# Side-chain preferences of a minibinder against Cas2

An arginine projects from a β-strand at the centre of this binding site, with an aspartate and an asparagine nearby and a hydrophobic patch alongside. It belongs to the target, the CRISPR-associated endoribonuclease Cas2 from Erysipelotrichaceae.

Target sequence: MRLMVAFDLPMVSKRDKRVYTKFRKFLMDDGFIMMQFSVYTRFCRNQADADKHIQRVKSNSPDTGNVRILSITEKQFEDMLLIVGTAIPTGREVDKKFTLVIE

Starting minibinder, 90 residues: SNVMVFNADNPLGLLLFLLAFIAAQALAQPKGFEAAKKKYEEVKKLAKAELEKQVAKAGAKVSRRLRRMFRRSLREDDKLMEKAEKRRKQ

A model of the two together, with the target as the first chain:
Amino acid sequence: MRLMVAFDLPMVSKRDKRVYTKFRKFLMDDGFIMMQFSVYTRFCRNQADADKHIQRVKSNSPDTGNVRILSITEKQFEDMLLIVGTAIPTGREVDKKFTLVIE
Amino acid sequence: SNVMVFNADNPLGLLLFLLAFIAAQALAQPKGFEAAKKKYEEVKKLAKAELEKQVAKAGAKVSRRLRRMFRRSLREDDKLMEKAEKRRKQ
């Protein structure tokens, strides 16, 4: 199993920058690794492990901006990387492959 | 309060997260904006189609919740794509 976290946090004020730094440090300390700016991932042994870390992320998420958490299989993670890391095929093929993997 | 949690068993949640991922990619890599925008628009069409599919099967209360969640999520990602467009090199 794998968790992904995508976030968008304000970076205008000094307080905003402290909030951003604190949240990023929390993710790293909780075992997440950065995939790219504002996108982090963590391997989880099972659903119970994933649920624990989901609650930790929720509890440590700032009141500002937004945070999205996704729980997926390793196969779904690999397929997502293909979509993001390569040119997306025609919409029909993407629909077919993406749907089969999610379900 | 500003946290959305998606489960991949729900195709709409996965598509909405993928939009956020592509938007973050576009912002992080301005030189790749045009490719990212193309991916974003294709995935957005998929997400809209999936929304209508789920709404068609849902009762009125659930349908209203789904549409509200979809609009909120998409608005945030559209803002990121607009920001990425301004940062791109020409």

All structures and binding changes described here come from computational prediction, and none has been measured.

The arginine is target R68. In the starting design, the binder's N-terminal strand pairs with the strand that carries it, along target V67, I69 and S71. The binder's first helix lays F17 and F21 on the hydrophobic patch, and its third helix passes target R68 and D8. Each variant is built on the best design so far, called the template.

## 1. F21M/I22P/E76F

In the binder's first helix, F21 rests against target M4, M35, Q36, V39, M80 and V84, while I22 only grazes target V84. Binder E76, in the third helix, lies near the like charge of target D8.

This variant is predicted to be a much weaker binder than the template and is discarded. No reliable placement on the target emerges. Losing a well-packed ring and putting proline in a helix are both plausible causes, but the effects of the three edits cannot be separated.

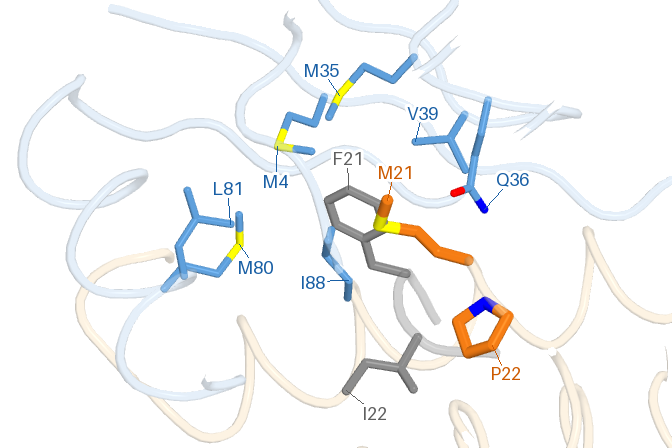
Binder edits F21M and I22P near target M4, M35, Q36, V39 and M80, with old side chains in gray, new ones in orange and target residues in blue. Here and below, any dashes link polar atoms that lie close in one sampled model; a bond that most other predictions lack is treated as absent in the text.

## 2. A20M

Binder A20, in the first helix, makes only glancing contact with target A6 and R68.

A20M is flagged for a large predicted gain in affinity, and the variant becomes the template. The methionine lies across target A6, F7, D8, N66 and R68. Elsewhere, the backbone of binder L16 gains a hydrogen bond to target R68, and binder Q25 stops packing against target V84. The longer side chain probably fills space that alanine leaves empty.

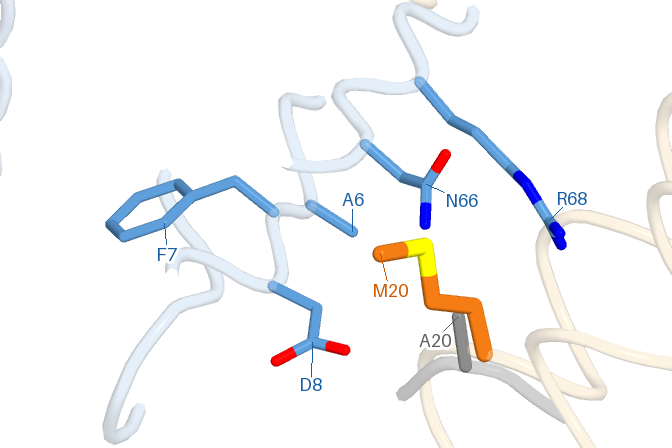
Binder edit A20M with target A6, F7, D8, N66 and R68.

## 3. L16Y

Binder L16, a helical turn before M20, hydrogen-bonds to target R68 through its backbone.

The computed verdict on L16Y is that binding worsens, so leucine stays. Tyrosine keeps the backbone bond and adds no contact, while binder Q25 loses its hydrogen bond to the backbone of target V84. The bulkier ring may shift how the first helix sits.

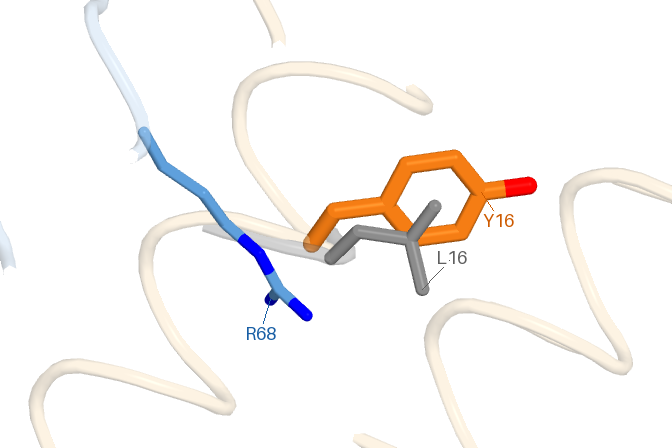
Binder edit L16Y beside target R68.

## 4. M4E/E76Q/K83R

Binder M4, in the strand, pairs through its backbone with target V67 and I69. In the third helix, binder E76 hydrogen-bonds to target N66, and binder K83 forms a salt bridge with target D8.

The variant is modelled as a stronger binder than the template, and all three edits carry forward. Binder E4 keeps the strand pairing and adds a salt bridge to target R68. Binder Q76 both bonds to and packs against target N66, and R83 retains the bridge to target D8. Binder S1 also engages target P62, D63 and T64, although binder L18 leaves target M80. A new charge pair and less negative charge near target D8 could both help, but no single edit can take the credit.

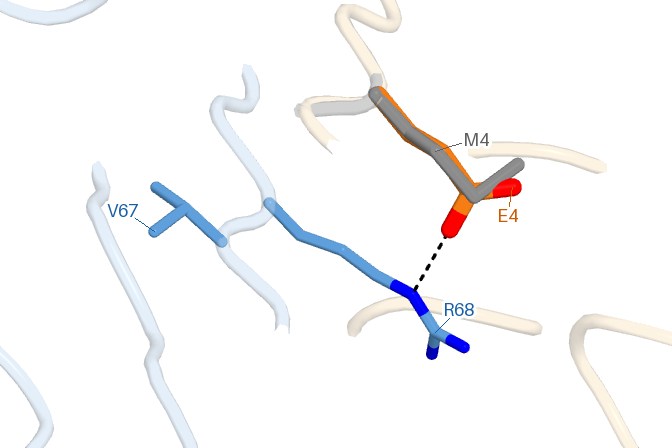
Binder edit M4E with target V67 and R68.

## 5. F6M

Binder F6 continues the strand pairing, with backbone hydrogen bonds to target I69 and S71.

The prediction flags F6M for a loss of affinity, and the template stands. Methionine keeps those bonds and adds packing against target R68 and L70, yet binder S1 and N2 lose contacts with target P62, T64 and G65. The local gain may come at the expense of the N-terminus.

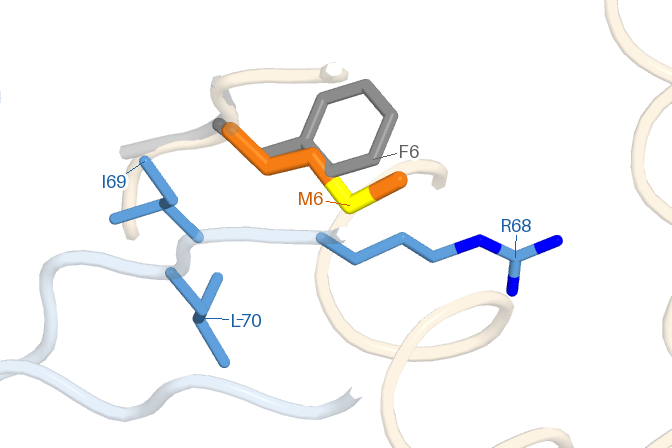
Binder edit F6M with target R68, I69 and L70.

## 6. A8V/L16M/D77Y

Binder A8, in the loop after the strand, makes backbone hydrogen bonds to target S71 and Q76 and touches target I72. Binder L16 and D77 both hold target R68, the former through its backbone and the latter through a salt bridge from the third helix.

The verdict is a steep fall in predicted binding, and none of the edits is kept. The modelled complex is too uncertain for its contacts to be read. Tyrosine cannot replace the charge of D77, which is one possible cause, though either companion edit may contribute.

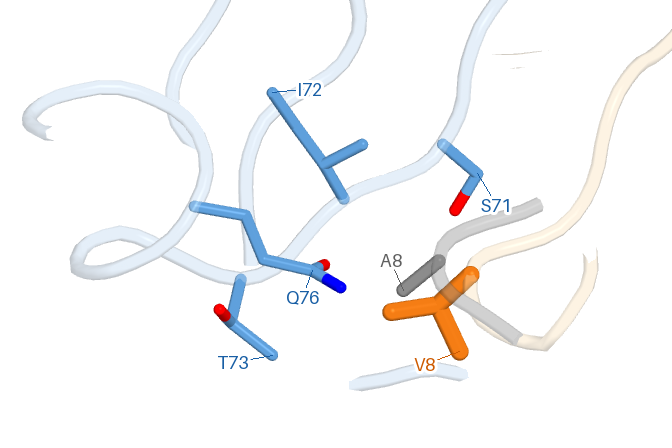
Binder edit A8V near target S71, I72, T73 and Q76.

## 7. E4I/M20F/K79E

Binder E4 pairs with the target strand and bridges to target R68, and binder M20 covers target A6, F7, D8 and R68. Binder K79, in the third helix, has no consistent partner on the target.

This variant is expected to bind far more weakly than the template and is set aside. Isoleucine preserves the pairing but not the salt bridge, while phenylalanine touches the same residues as methionine. Binder S1 loses its bonds to target P62 and D63, although binder N2 and S73 gain bonds to target G65 and R68, respectively. The lost charge pair or the rigid ring could be responsible, but the combination leaves this open.

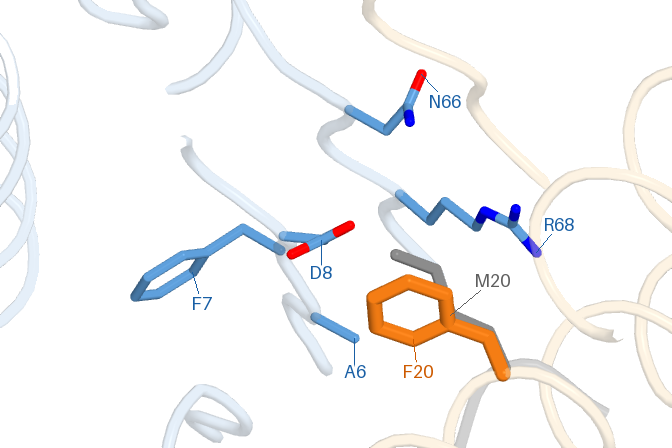
Binder edit M20F with target A6, F7, D8, N66 and R68.

## 8. A8R

This edit places a long, charged side chain at binder A8, the loop residue that meets target S71, I72 and Q76.

A8R registers as probably neutral for predicted affinity, and alanine is retained. Arginine reproduces the same contacts. The hydrogen bonds here come from the backbone, which may explain why the extra length matters so little.

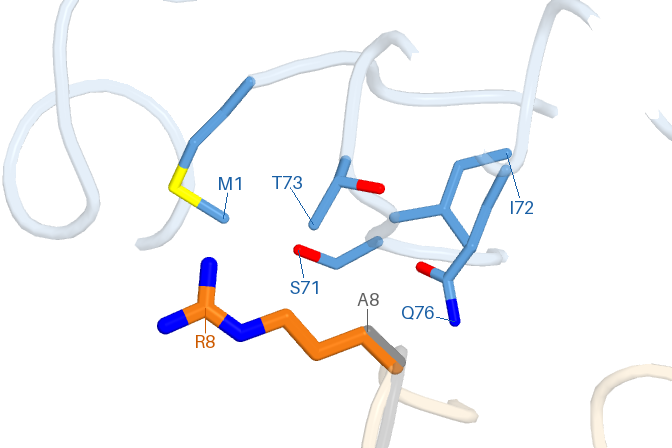
Binder edit A8R with target M1, S71, I72, T73 and Q76.

## 9. F6L

Leucine replaces the ring of binder F6, whose backbone pairs with target I69 and S71.

Modelled binding worsens with F6L, so phenylalanine remains. The pairing survives, but binder S1 loses a backbone bond to target P62, and binder L14 parts from target Q76. Both methionine and leucine disturb the N-terminus, suggesting that the ring helps position the strand, though its direct contacts do not explain the preference.

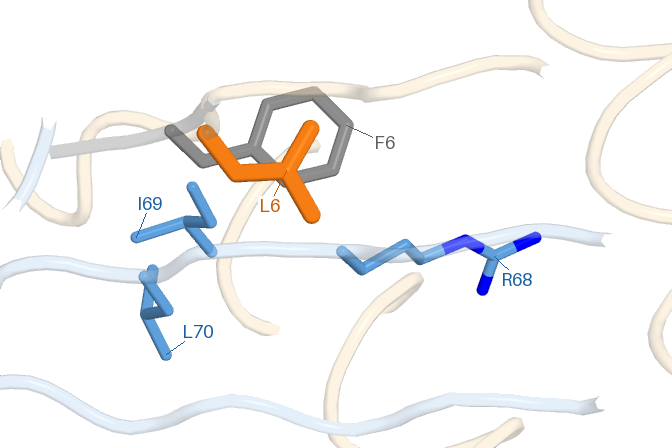
Binder edit F6L with target R68, I69 and L70.

## 10. R83K

Binder R83 forms a salt bridge with target D8, and this edit restores the original lysine.

The R83K variant is predicted to bind about as well as the template, which keeps its arginine. Lysine makes the same bridge, while binder S1 loses bonds to target P62 and D63 and binder N2 gains one to target G65. Either positive residue seems adequate, so the gain in variant 4 more likely comes from M4E, E76Q or both.

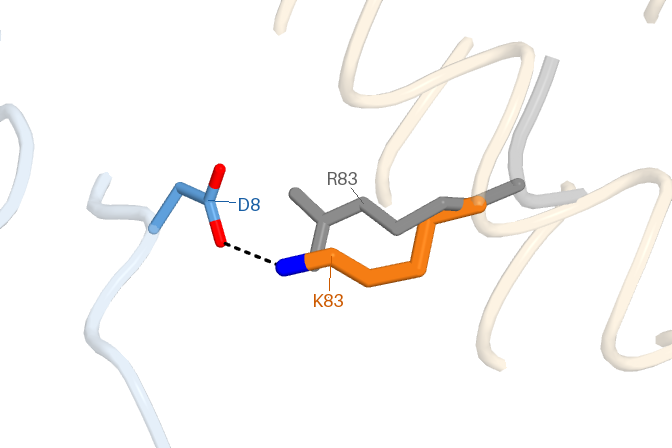
Binder edit R83K beside target D8.

## 11. S73L

Binder S73, in the third helix, makes a backbone hydrogen bond to target R68.

S73L is flagged for a gain in computed affinity and joins the template. Leucine keeps the bond and also lies against the arginine. Binder L15, L18 and L46 gain contact with target F98, while the salt bridge from binder E4 to target R68 disappears. The added nonpolar packing, both near the edit and away from it, appears to outweigh that loss.

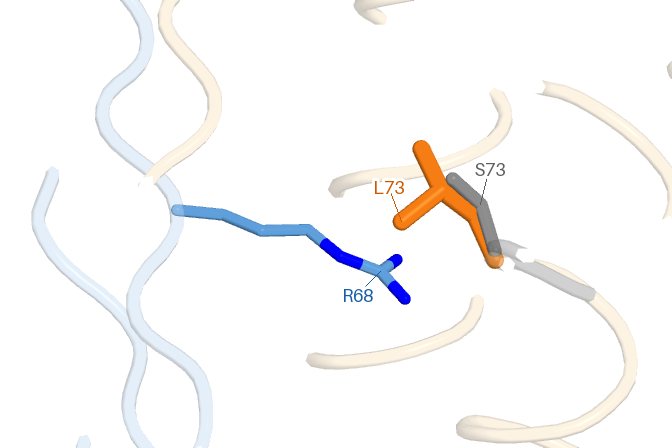
Binder edit S73L beside target R68.

## 12. K38L/Q76K/D77G

Binder K38, in the second helix, makes no lasting contact with the target. Binder Q76 hydrogen-bonds to target N66 and R68, and binder D77 pairs with the charge of that arginine.

The computed verdict is sharply worsened binding, and the edits are dropped. No dependable bound arrangement is found. Removing an acid and adding a lysine beside target R68 may turn attraction into repulsion, and glycine may loosen the helix. As in variant 6, however, the loss of D77 is not isolated.

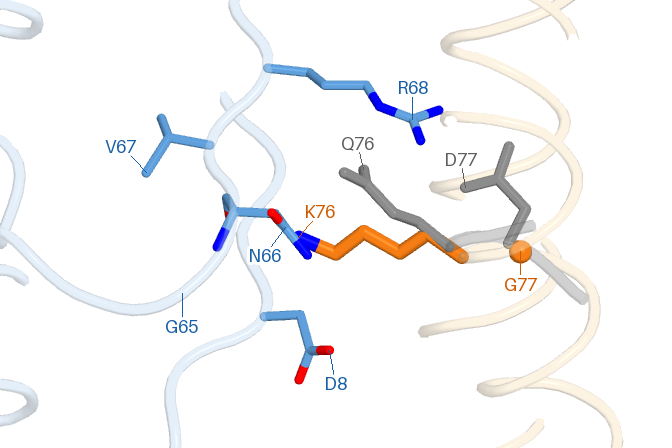
Binder edits Q76K and D77G, with the variant laid onto the earlier design's pose, near target D8, N66 and R68.

## 13. M20F

Here phenylalanine is introduced alone at binder M20, which spans target A6, F7, D8 and R68.

The M20F variant is a weaker binder than the template in the prediction, so methionine stays. The ring keeps target A6, F7 and R68, but reaches S38 and V39 in place of D8. Binder L80 also leaves target D8 and binder L15 leaves target F98, despite new contacts elsewhere, such as binder F21 with target L81. A broad, rigid ring seems to fit less well than a flexible chain, which may account for part of the loss in variant 7.

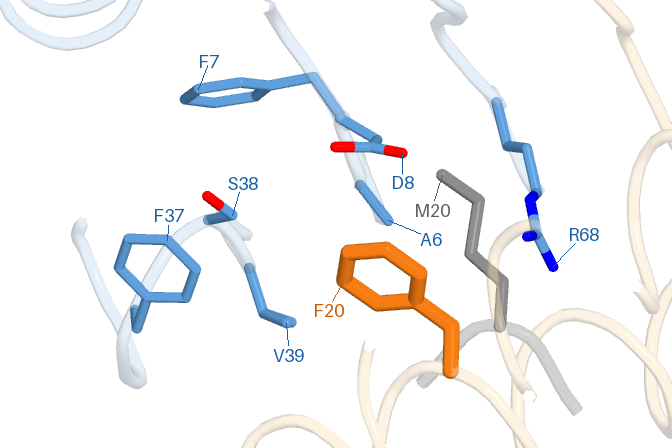
Binder edit M20F with target A6, F7, D8, S38, V39 and R68.

## 14. M20N

A short, polar asparagine replaces binder M20 over target A6, F7, D8 and R68.

M20N is flagged for a large loss of predicted affinity and is not adopted. Asparagine touches only target R68. Binder L15 and L18 lose target F98, and binder L80 loses target D8. Like alanine, asparagine is probably too short to fill this space, and its amide gains no compensating hydrogen bond to the target.

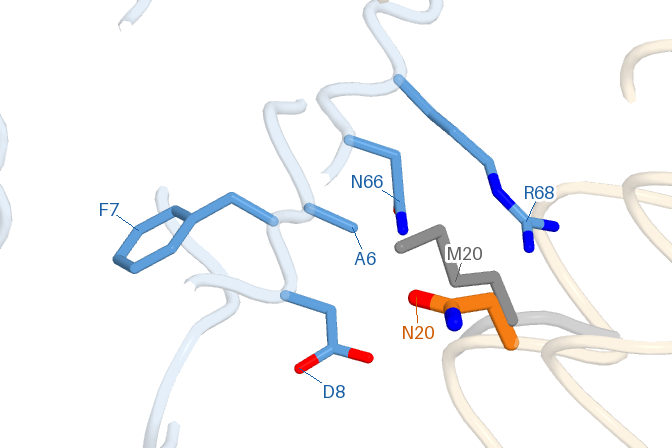
Binder edit M20N with target A6, F7, D8, N66 and R68.

## 15. A8K

Lysine replaces binder A8, which touches target I72 and bonds through its backbone to target S71 and Q76.

Computed binding holds steady with A8K, and the template is unchanged. Lysine keeps these contacts and adds target T73, while binder L46 loses target F98. As with arginine, the loop appears to accommodate a long side chain without benefiting from it.

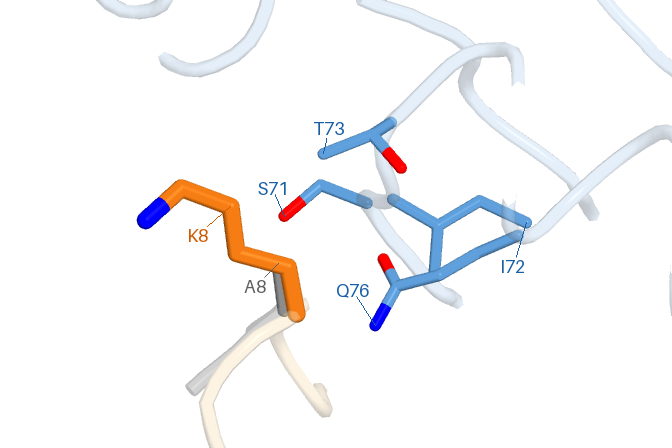
Binder edit A8K with target S71, I72, T73 and Q76.

## 16. M20Q

Glutamine, polar but similar in length to methionine, takes the place of binder M20 against target A6, F7, D8 and R68.

The M20Q variant is expected to bind much like the template, which retains methionine. Glutamine packs against target A6 and R68 and hydrogen-bonds to target N66 and R68. Binder Q76 loses its own bond to target N66, and binder L80 leaves target D8. The new bonds plausibly offset the lost contacts, suggesting that reach and flexibility matter more here than hydrophobicity alone.

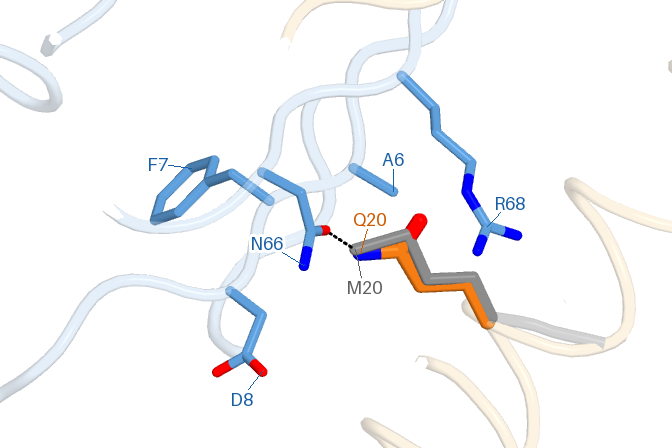
Binder edit M20Q with target A6, F7, D8, N66 and R68.

## The resulting design and the preferences of the site

The best design carries M4E/A20M/S73L/E76Q/K83R. Its interface is modelled with confidence, and it is predicted to bind far better than the starting design.

Final sequence: SNVEVFNADNPLGLLLFLLMFIAAQALAQPKGFEAAKKKYEEVKKLAKAELEKQVAKAGAKVSRRLRRMFRRLLRQDDKLMERAEKRRKQ

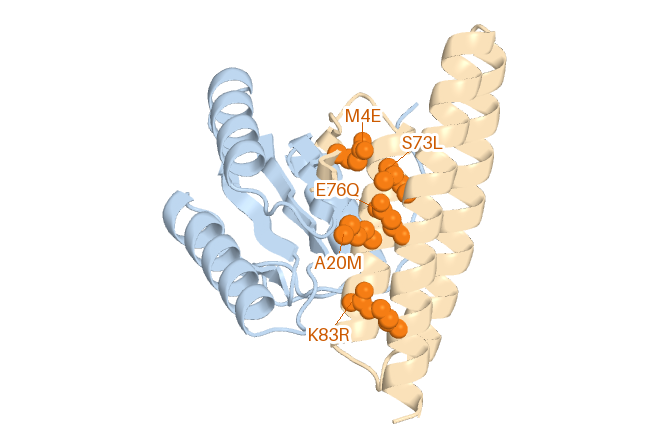
The whole final complex, with the target in pale blue, the binder in pale orange and side chains that differ from the start as orange spheres.

The predictions favour a binder strand paired along target G65 to S71, with binder V3 and V5 supplying nonpolar packing. Phenylalanine is preferred to methionine or leucine at binder position 6, whereas position 8 accepts alanine, arginine or lysine. In the first helix, binder F17 and F21 cover the hydrophobic patch around target M4 and M80, though neither is tested alone, and leucine fares better than tyrosine at position 16. The clearest preference is at binder position 20, for a long, flexible side chain such as methionine or glutamine over a short or aromatic one.

Around target R68, N66 and D8, the favoured third helix offers leucine at binder position 73, a neutral amide at 76, an acid at 77 and either arginine or lysine at 83, although the evidence for 76 and 77 comes only from combined edits. With the same caveat, the predictions argue against removing binder D77 or F21, placing a positive charge beside target R68, or introducing proline or glycine into the interface helices.